# Nanobody substitutions against a bacterial TfoX N-terminal domain-containing protein

A phenylalanine on a loop of the target, lying against two aromatic rings of the starting binder, was the most distinctive residue of this site. The target was a bacterial TfoX N-terminal domain-containing protein, and the binder was a 124-residue nanobody.

Target sequence: MPRKPAGKSTLKSNRTSVRKSAPAPDRKSDGFTEFVLDQLAEVRGVTCRAMFGGYGLYQNATFFGIIHRGRLYFKTDERTRTAYVARGMKPFRPNSKQTLKSYYEVPVEVIEDAEQLVTWATQASA

Starting nanobody: EVQLVESGGGLVQPGGSLRLSCAASGFISRLPTMGWFRQAPGQEREFVALIRLSSGSTDYSDSAKGRFTISRDNAKNTVYLQMNSLKPEDTGVYFCAATKEDTSFTDIDFFDYWGQGTQVTVSS

The predicted pose of the binder on its target:
């Protein structure tokens, strides 16, 4: 029986852990990250952890999103991806050589509407 | 459904070598990125090595560099971990892992598929 990485195997993402988290890109001046977290304030247990030049987003132990270079991406599956594709959103490409096909950019109109953002975040973390 | 099956673990003395194998089986897709993680007793599971099937590029943890080599053979969906100069701190359960993402990211959260693990014990 494989040992699942119960989200804990992630960054020591919990809010306050001294675990060896990845270096943050800039710990205090990232206004977009702060905006996104404020928009998700109603979602209990949302935290972020520094990750590969950006941030990973967690709802409790569930990794559901990525913030990278001022853009927000949520984890998708075949059911939820349709809404992203219908709005012309594309998969996450952290550089010209890589594509993370399960993570799609969240449209600006969704980011700016806290109720929609919460709905989409809840779907991504489910 | 994708299944990962590890083999090759065992008991070895310090300075020894082991070769782990991971065969991926399942119905259709080749997995773009495969790798190895390990978990020592009482510790969190940690990254060891990965290989991207599209480019053959590899990445290693600091503790693995220079001692371990990840490779794939020409048969599809099979990867190996050659472990040389083994130390007691390498003791743990080694898990084969894979992701649908074509990426060199080593974060455990990107890996969707996991094997059951194979025990490696380095002891005098």
């Amino acid at each position: 029986m494989p040992r699942k990485p119960a989200g804990k195997s992630t960054l020591k993402s919990n809010r306050t852990s001294v675990r060896k988290s990845a270096p943050a890109p800039d710990r205090k001046s990232d206004g977009f990250t702060e905006f996104v977290l404020d928009q998700l304030a109603e979602v209990r247990g949302v935290t972020c952890r520094a990750m590969f030049g950006g941030y990973g987003l967690y709802q409790n132990a569930t990794f559901f999103g990525i913030i990278h270079r001022g853009r927000l991406y949520f984890k998708t599956d075949e059911r939820t991806r349709t809404a992203y594709v219908a709005r012309g959103m594309k998969p996450f490409r952290p550089n010209s050589k890589q594509t993370l096909k399960s993570y799609y950019e969240v449209p600006v109109e969704v980011i700016e509407d806290a109720e929609q953002l919460v709905t989409w975040a809840t779907q991504a973390s489910a | 459904e994708v299944q990962l099956v590890e083999s090759g673990g065992g008991l070895v003395q310090p300075g020894g070598s082991l070769r782990l194998s991971c065969a991926a089986s399942g119905f259709i897709s080749r997995l773009p990125t495969m790798g190895w993680f390990r978990q020592a007793p009482g510790q969190e599971r940690e990254f060891v090595a990965l290989i991207r099937l599209s480019s053959g590029s590899t990445d290693y943890s600091d503790s693995a560099k220079g001692r371990f080599t990840i490779s794939r053979d020409n048969a599809k969906n099979t990867v190996y971990l050659q472990m040389n100069s083994l130390k007691p701190e390498d003791t743990g359960v080694y898990f084969c892992a894979a992701t649908k993402e074509d990426t060199s990211f080593t974060d455990i959260d990107f890996f969707d598929y996991w094997g059951q693990g194979t025990q490696v014990t380095v002891s005098s």

All structures and outcomes here were predicted by a model, and none was checked by experiment. Residues are numbered sequentially along each chain, with no antibody numbering scheme.

That phenylalanine, target F52, met F105 and F110 of the nanobody's third complementarity-determining region (CDR3). Binder E101, T103 and S104, together with R52 from CDR2, formed hydrogen bonds along the target loop from K97 to S102. Each mutant was built on and compared with the reference, meaning the best design up to that point.

1. R52N was flagged for a possible large loss of affinity. In the reference, this CDR2 arginine hydrogen-bonded to the backbone of target K97, whereas the mutant could not be placed reliably on the target. Asparagine can also donate hydrogen bonds, but it may have been too short to reach. The starting design remained the reference.

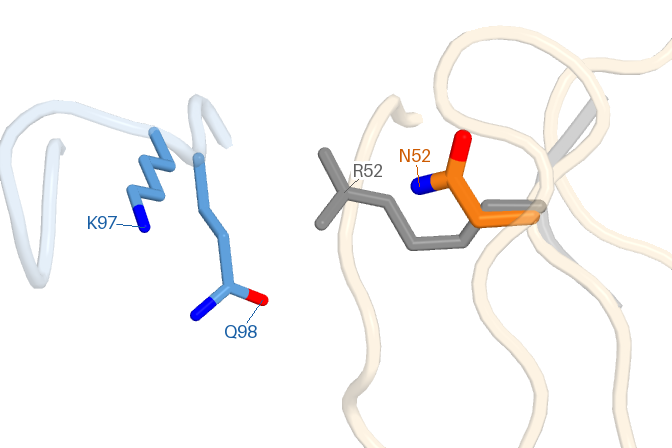
R52N is overlaid on the earlier pose near target K97 and Q98, with the old side chain gray, the new one orange and target residues blue. Each close-up shows one of several predicted models, with close polar atoms joined by dashes; the text counts only contacts that most of the models share.

2. Against the target, the F110L form was predicted to perform better than the reference. The CDR3 phenylalanine had sat among target M51, F52, F63, I66, L100 and Y103, a largely hydrophobic patch. Leucine kept target F52, L100 and Y103, while the binder shifted and brought its D107 against target F52. A smaller hydrophobic side chain may have let the loop settle more comfortably, despite touching less of the patch. F110L was carried forward.

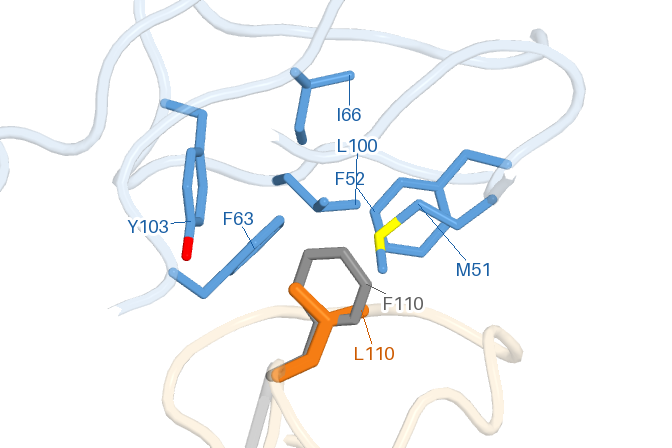
F110L is shown among target M51, F52, F63, I66, L100 and Y103.

3. R52E, E101Y and L110F together seemed to hurt predicted binding badly, and were dropped. No dependable complex emerged. The first substitution reversed the charge of the CDR2 residue bonded to the target K97 backbone. The second put a bulky ring in place of the CDR3 glutamate that bonded to target S102 and the backbone of K101 and S102, and the third undid the preceding gain. Their shares of the loss could not be separated.

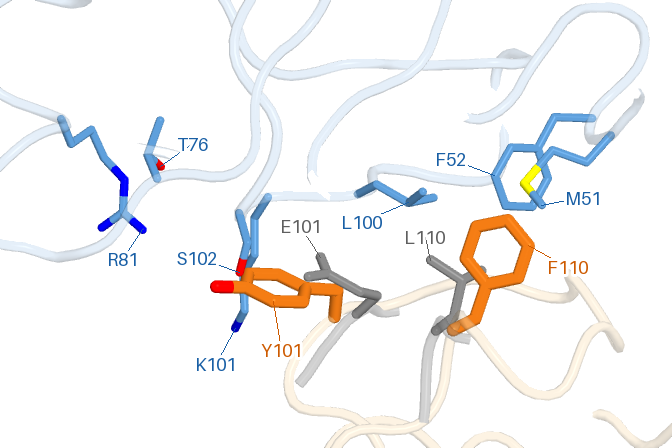
E101Y and L110F are overlaid on the earlier pose near target M51, F52, L100, K101 and S102.

4. By the model's reckoning, D107H was about as good a binder as the reference. In CDR3, histidine kept the aspartate's contact with target F52 and also reached M51. As the pose moved, binder T103 gained contact with target L100, but binder F105 and L110 lost it, and binder E101 stopped resting against target S102. These changes may have cancelled out, and D107 stayed.

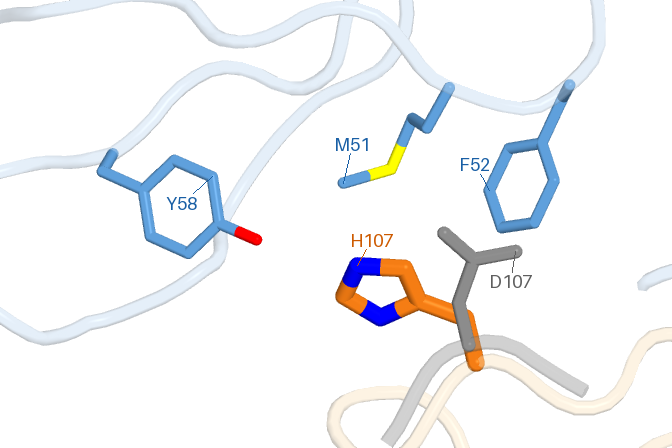
D107H is shown beside target M51, F52 and Y58.

5. The combination of R52Y, K100Q and E101I was flagged for a possible steep drop in affinity. In CDR3, binder K100 had only grazed target K101, while binder R52 and E101 had both bonded to the target loop's backbone. Replacing those two, especially with an isoleucine side chain unable to hydrogen-bond, might explain why no convincing pose was found. No substitution was isolated here, and none was kept.

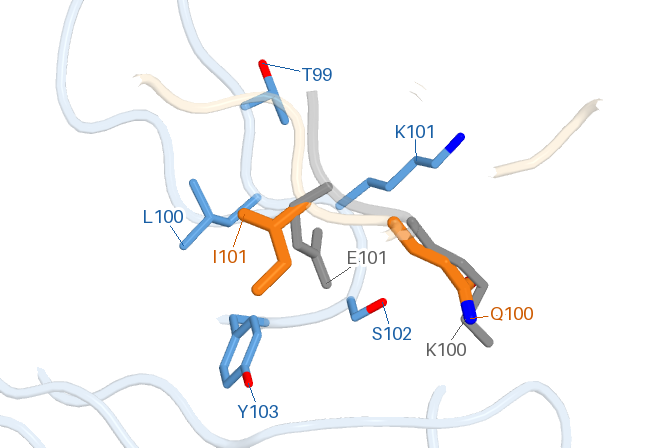
E101I and K100Q are overlaid on the earlier pose along target T99 to Y103.

6. The T103N form performed far worse than the reference in the model, and was set aside. The CDR3 threonine had hydrogen-bonded to target Q98, and with asparagine the binding mode became uncertain. Since both residues are polar, threonine's branched shape or the exact position of its hydroxyl probably mattered.

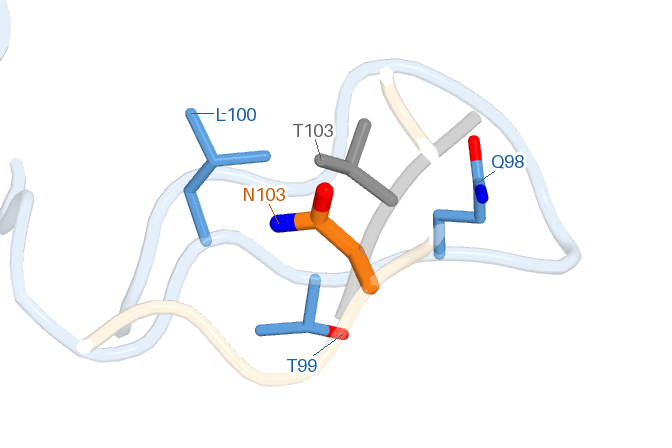
T103N is shown with target Q98, T99 and L100.

7. S104D, F105L and D112S, all in CDR3, appeared to damage computed binding severely. Binder S104 had hydrogen-bonded to target Q98, binder F105 had lain against target F52, P94, Q98 and L100, and binder D112 had formed a salt bridge with target K75. The mutant altered polar, hydrophobic and ionic contacts at once and gave no trustworthy structure from which to assign blame. The reference stood.

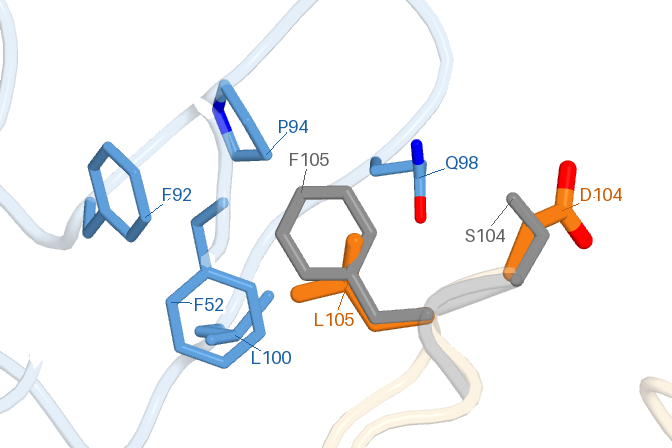
F105L and S104D are overlaid on the earlier pose near target F52, P94, Q98 and L100.

8. The model judged D112Y a far weaker binder than the reference. Tyrosine removed the negative charge that had paired this CDR3 position with target K75, and the nanobody found no well-defined placement. A hydroxyl on a large ring was apparently no substitute for the carboxylate, so D112 was retained.

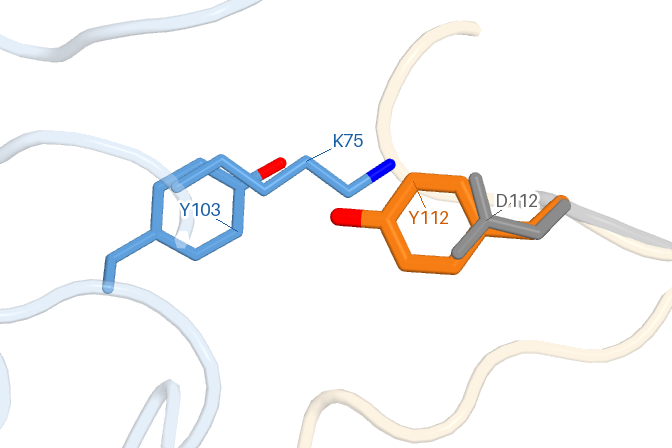
D112Y is overlaid on the earlier pose beside target K75 and Y103.

9. D112L drew a flag for a possible large affinity loss and was discarded. Leucine is closer to aspartate in shape but cannot form a salt bridge with target K75, and the complex was again unresolved. This suggested that the missing charge mattered more than the bulk of a ring.

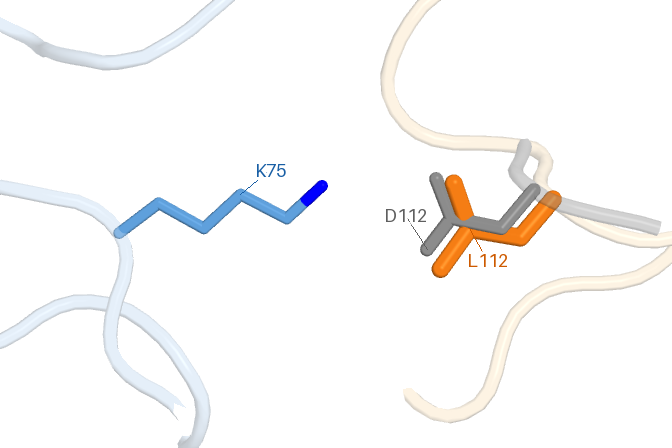
D112L is shown with target K75.

10. Against the target, the L110M form was expected to perform worse than the reference. In a shifted pose, methionine kept target F52 and L100 but exchanged Y103 for F63. Leucine had now outranked both phenylalanine and methionine, suggesting that its compact, branched shape suited the patch better than a ring or a flexible chain. L110 stayed.

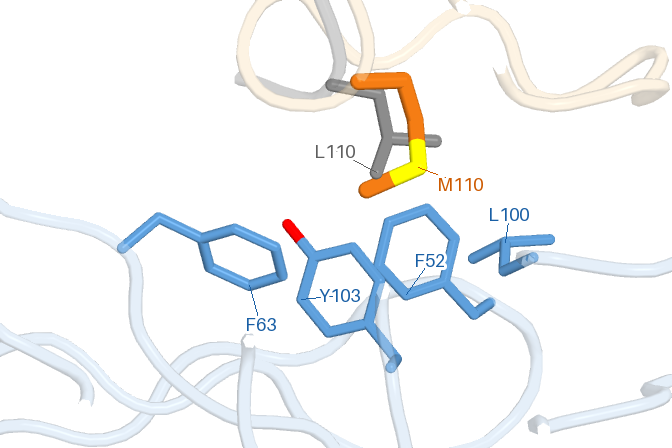
L110M is shown among target F52, F63, L100 and Y103.

11. F105I seemed to hurt modelled binding and was not adopted. Isoleucine still touched target F52 and P94 but no longer reached Q98 or L100. The binder moved, its T103 meeting target L100 and its R52 losing the bond to the target K97 backbone. The broad phenyl ring probably spanned this surface in a way that isoleucine could not.

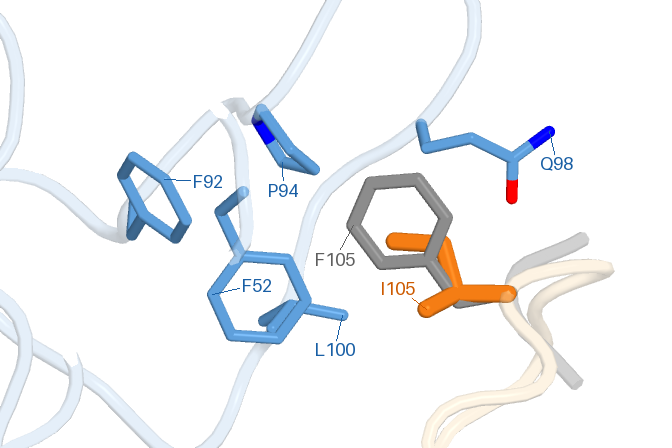
F105I is shown with target F52, F92, P94, Q98 and L100.

12. By the model's estimate, D107T was a stronger binder than the reference. Threonine lay against target F52 as aspartate had, while the pose shifted and binder E101 lost its packing against target S102. These contacts did not explain the gain. Shedding a charge beside an aromatic ring may have helped, although histidine had brought no net benefit there. D107T joined F110L in the reference.

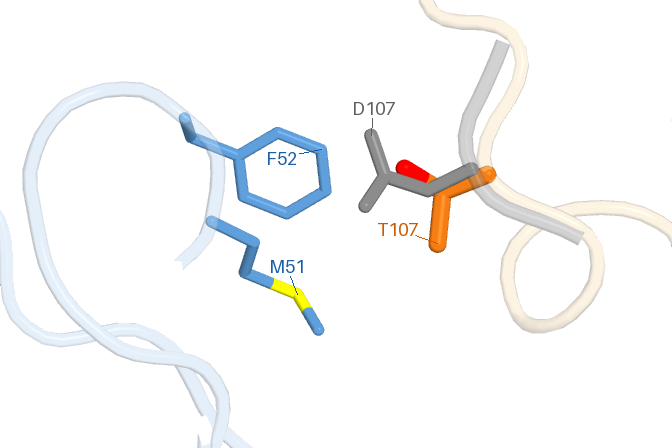
D107T is shown beside target M51 and F52.

13. D112W was flagged for a possible sharp fall in affinity, leaving the reference unchanged. Tryptophan could not preserve the salt bridge to target K75, and no credible bound arrangement was obtained. As with tyrosine and leucine, the result pointed to a need for a small acidic residue here.

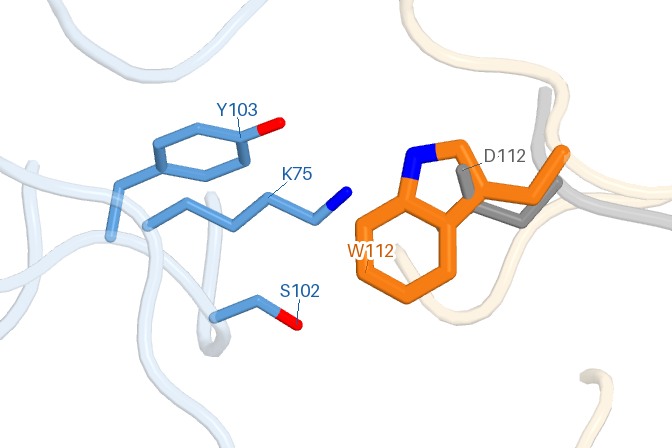
D112W is shown near target K75, S102 and Y103.

14. The form carrying R30S, E101D and T107H was predicted to outperform the reference. Binder position 30, in CDR1, had no lasting target contact before or after. The shorter acid at binder position 101 kept the hydrogen bonds to target K101 and S102, and rested against target L100 and S102 instead of L100 and Y103. Binder H107 added target M51 to F52, and contact with target L100 passed from binder F105 to T103. A closer fit was plausible, but no single substitution could be credited. All three were carried forward.

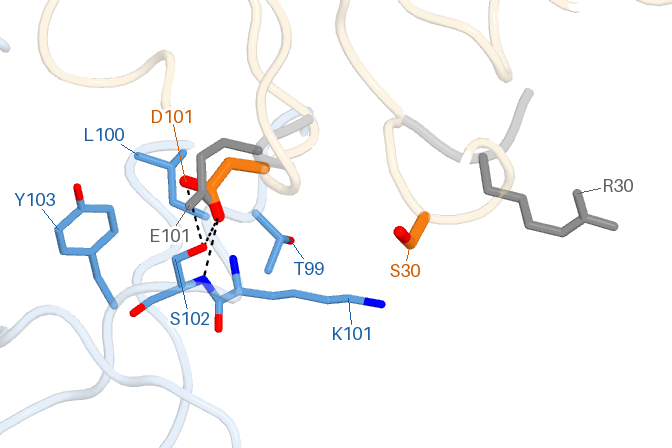
E101D and R30S are shown with target T99 to Y103.

15. T103F, S104D and H107T together seemed to weaken predicted binding greatly, and were rejected. Phenylalanine removed the hydroxyl from a binder residue that had bonded to target Q98 and touched L100. Aspartate added charge where the binder backbone met target Q98, and threonine replaced the histidine lying against target M51 and F52. Disruption around target Q98 was a reasonable guess, but there was no reliable pose to confirm it.

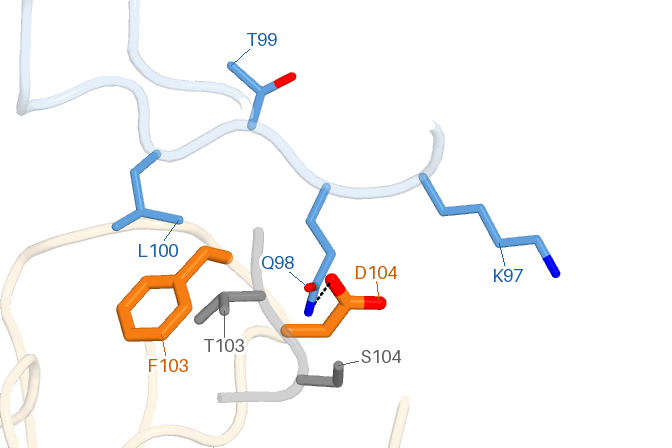
T103F and S104D are overlaid on the earlier pose along target K97 to L100.

16. The model rated D102N a much weaker binder than the reference, so D102 stayed. This CDR3 aspartate had shared a backbone-to-backbone hydrogen bond with target T99. Asparagine could in principle do the same, so that contact did not explain why the mutant lacked a clear pose. The carboxylate may have helped to hold CDR3 in shape.

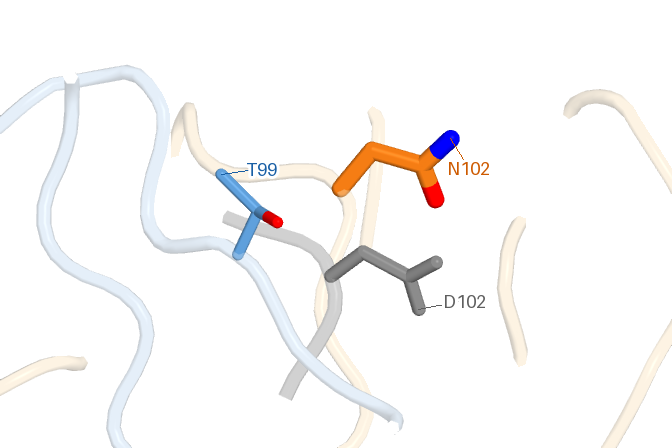
D102N is shown with target T99.

The best design overall was mutant 14, which differed from the start by R30S, E101D, D107H and F110L. It ranked far above the starting nanobody, and its interface was predicted with confidence.

Final nanobody: EVQLVESGGGLVQPGGSLRLSCAASGFISSLPTMGWFRQAPGQEREFVALIRLSSGSTDYSDSAKGRFTISRDNAKNTVYLQMNSLKPEDTGVYFCAATKDDTSFTHIDLFDYWGQGTQVTVSS

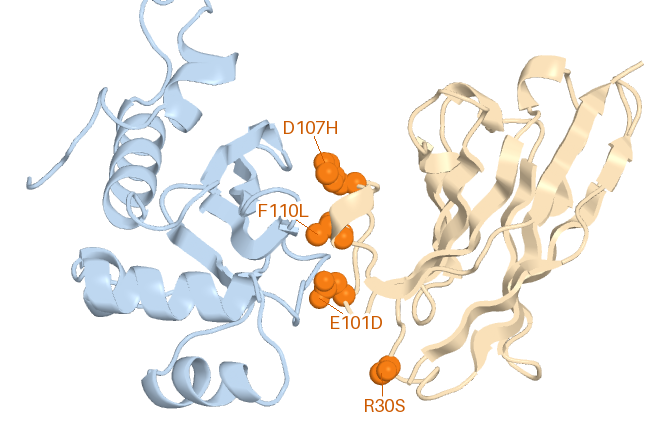
The final complex is shown with the target pale blue, the binder pale orange and the side chains that differ from the start as orange spheres.

The predictions favored a binder whose CDR3 covered the hydrophobic surface around target F52 while hydrogen-bonding along the target loop from K97 to S102. On the hydrophobic side, binder position 110 did best with leucine, against target F52, F63, L100 and Y103, and position 105 did better with phenylalanine than isoleucine. At binder position 107, threonine helped by itself, whereas histidine was neutral alone but belonged to the best combination. Binder D109 contacted target Y58 and F63 but was never varied.

On the polar side, the model preferred the binder to have arginine at 52, an acid at 101, aspartate at 102, threonine at 103, and aspartate at 112 facing target K75. Binder S104 was also retained, although positions 101 and 104 were changed only in combinations. The predictions argued against phenylalanine or methionine at 110, large uncharged residues at 112, and asparagine at 52, 102 or 103, even where that exchange looked conservative.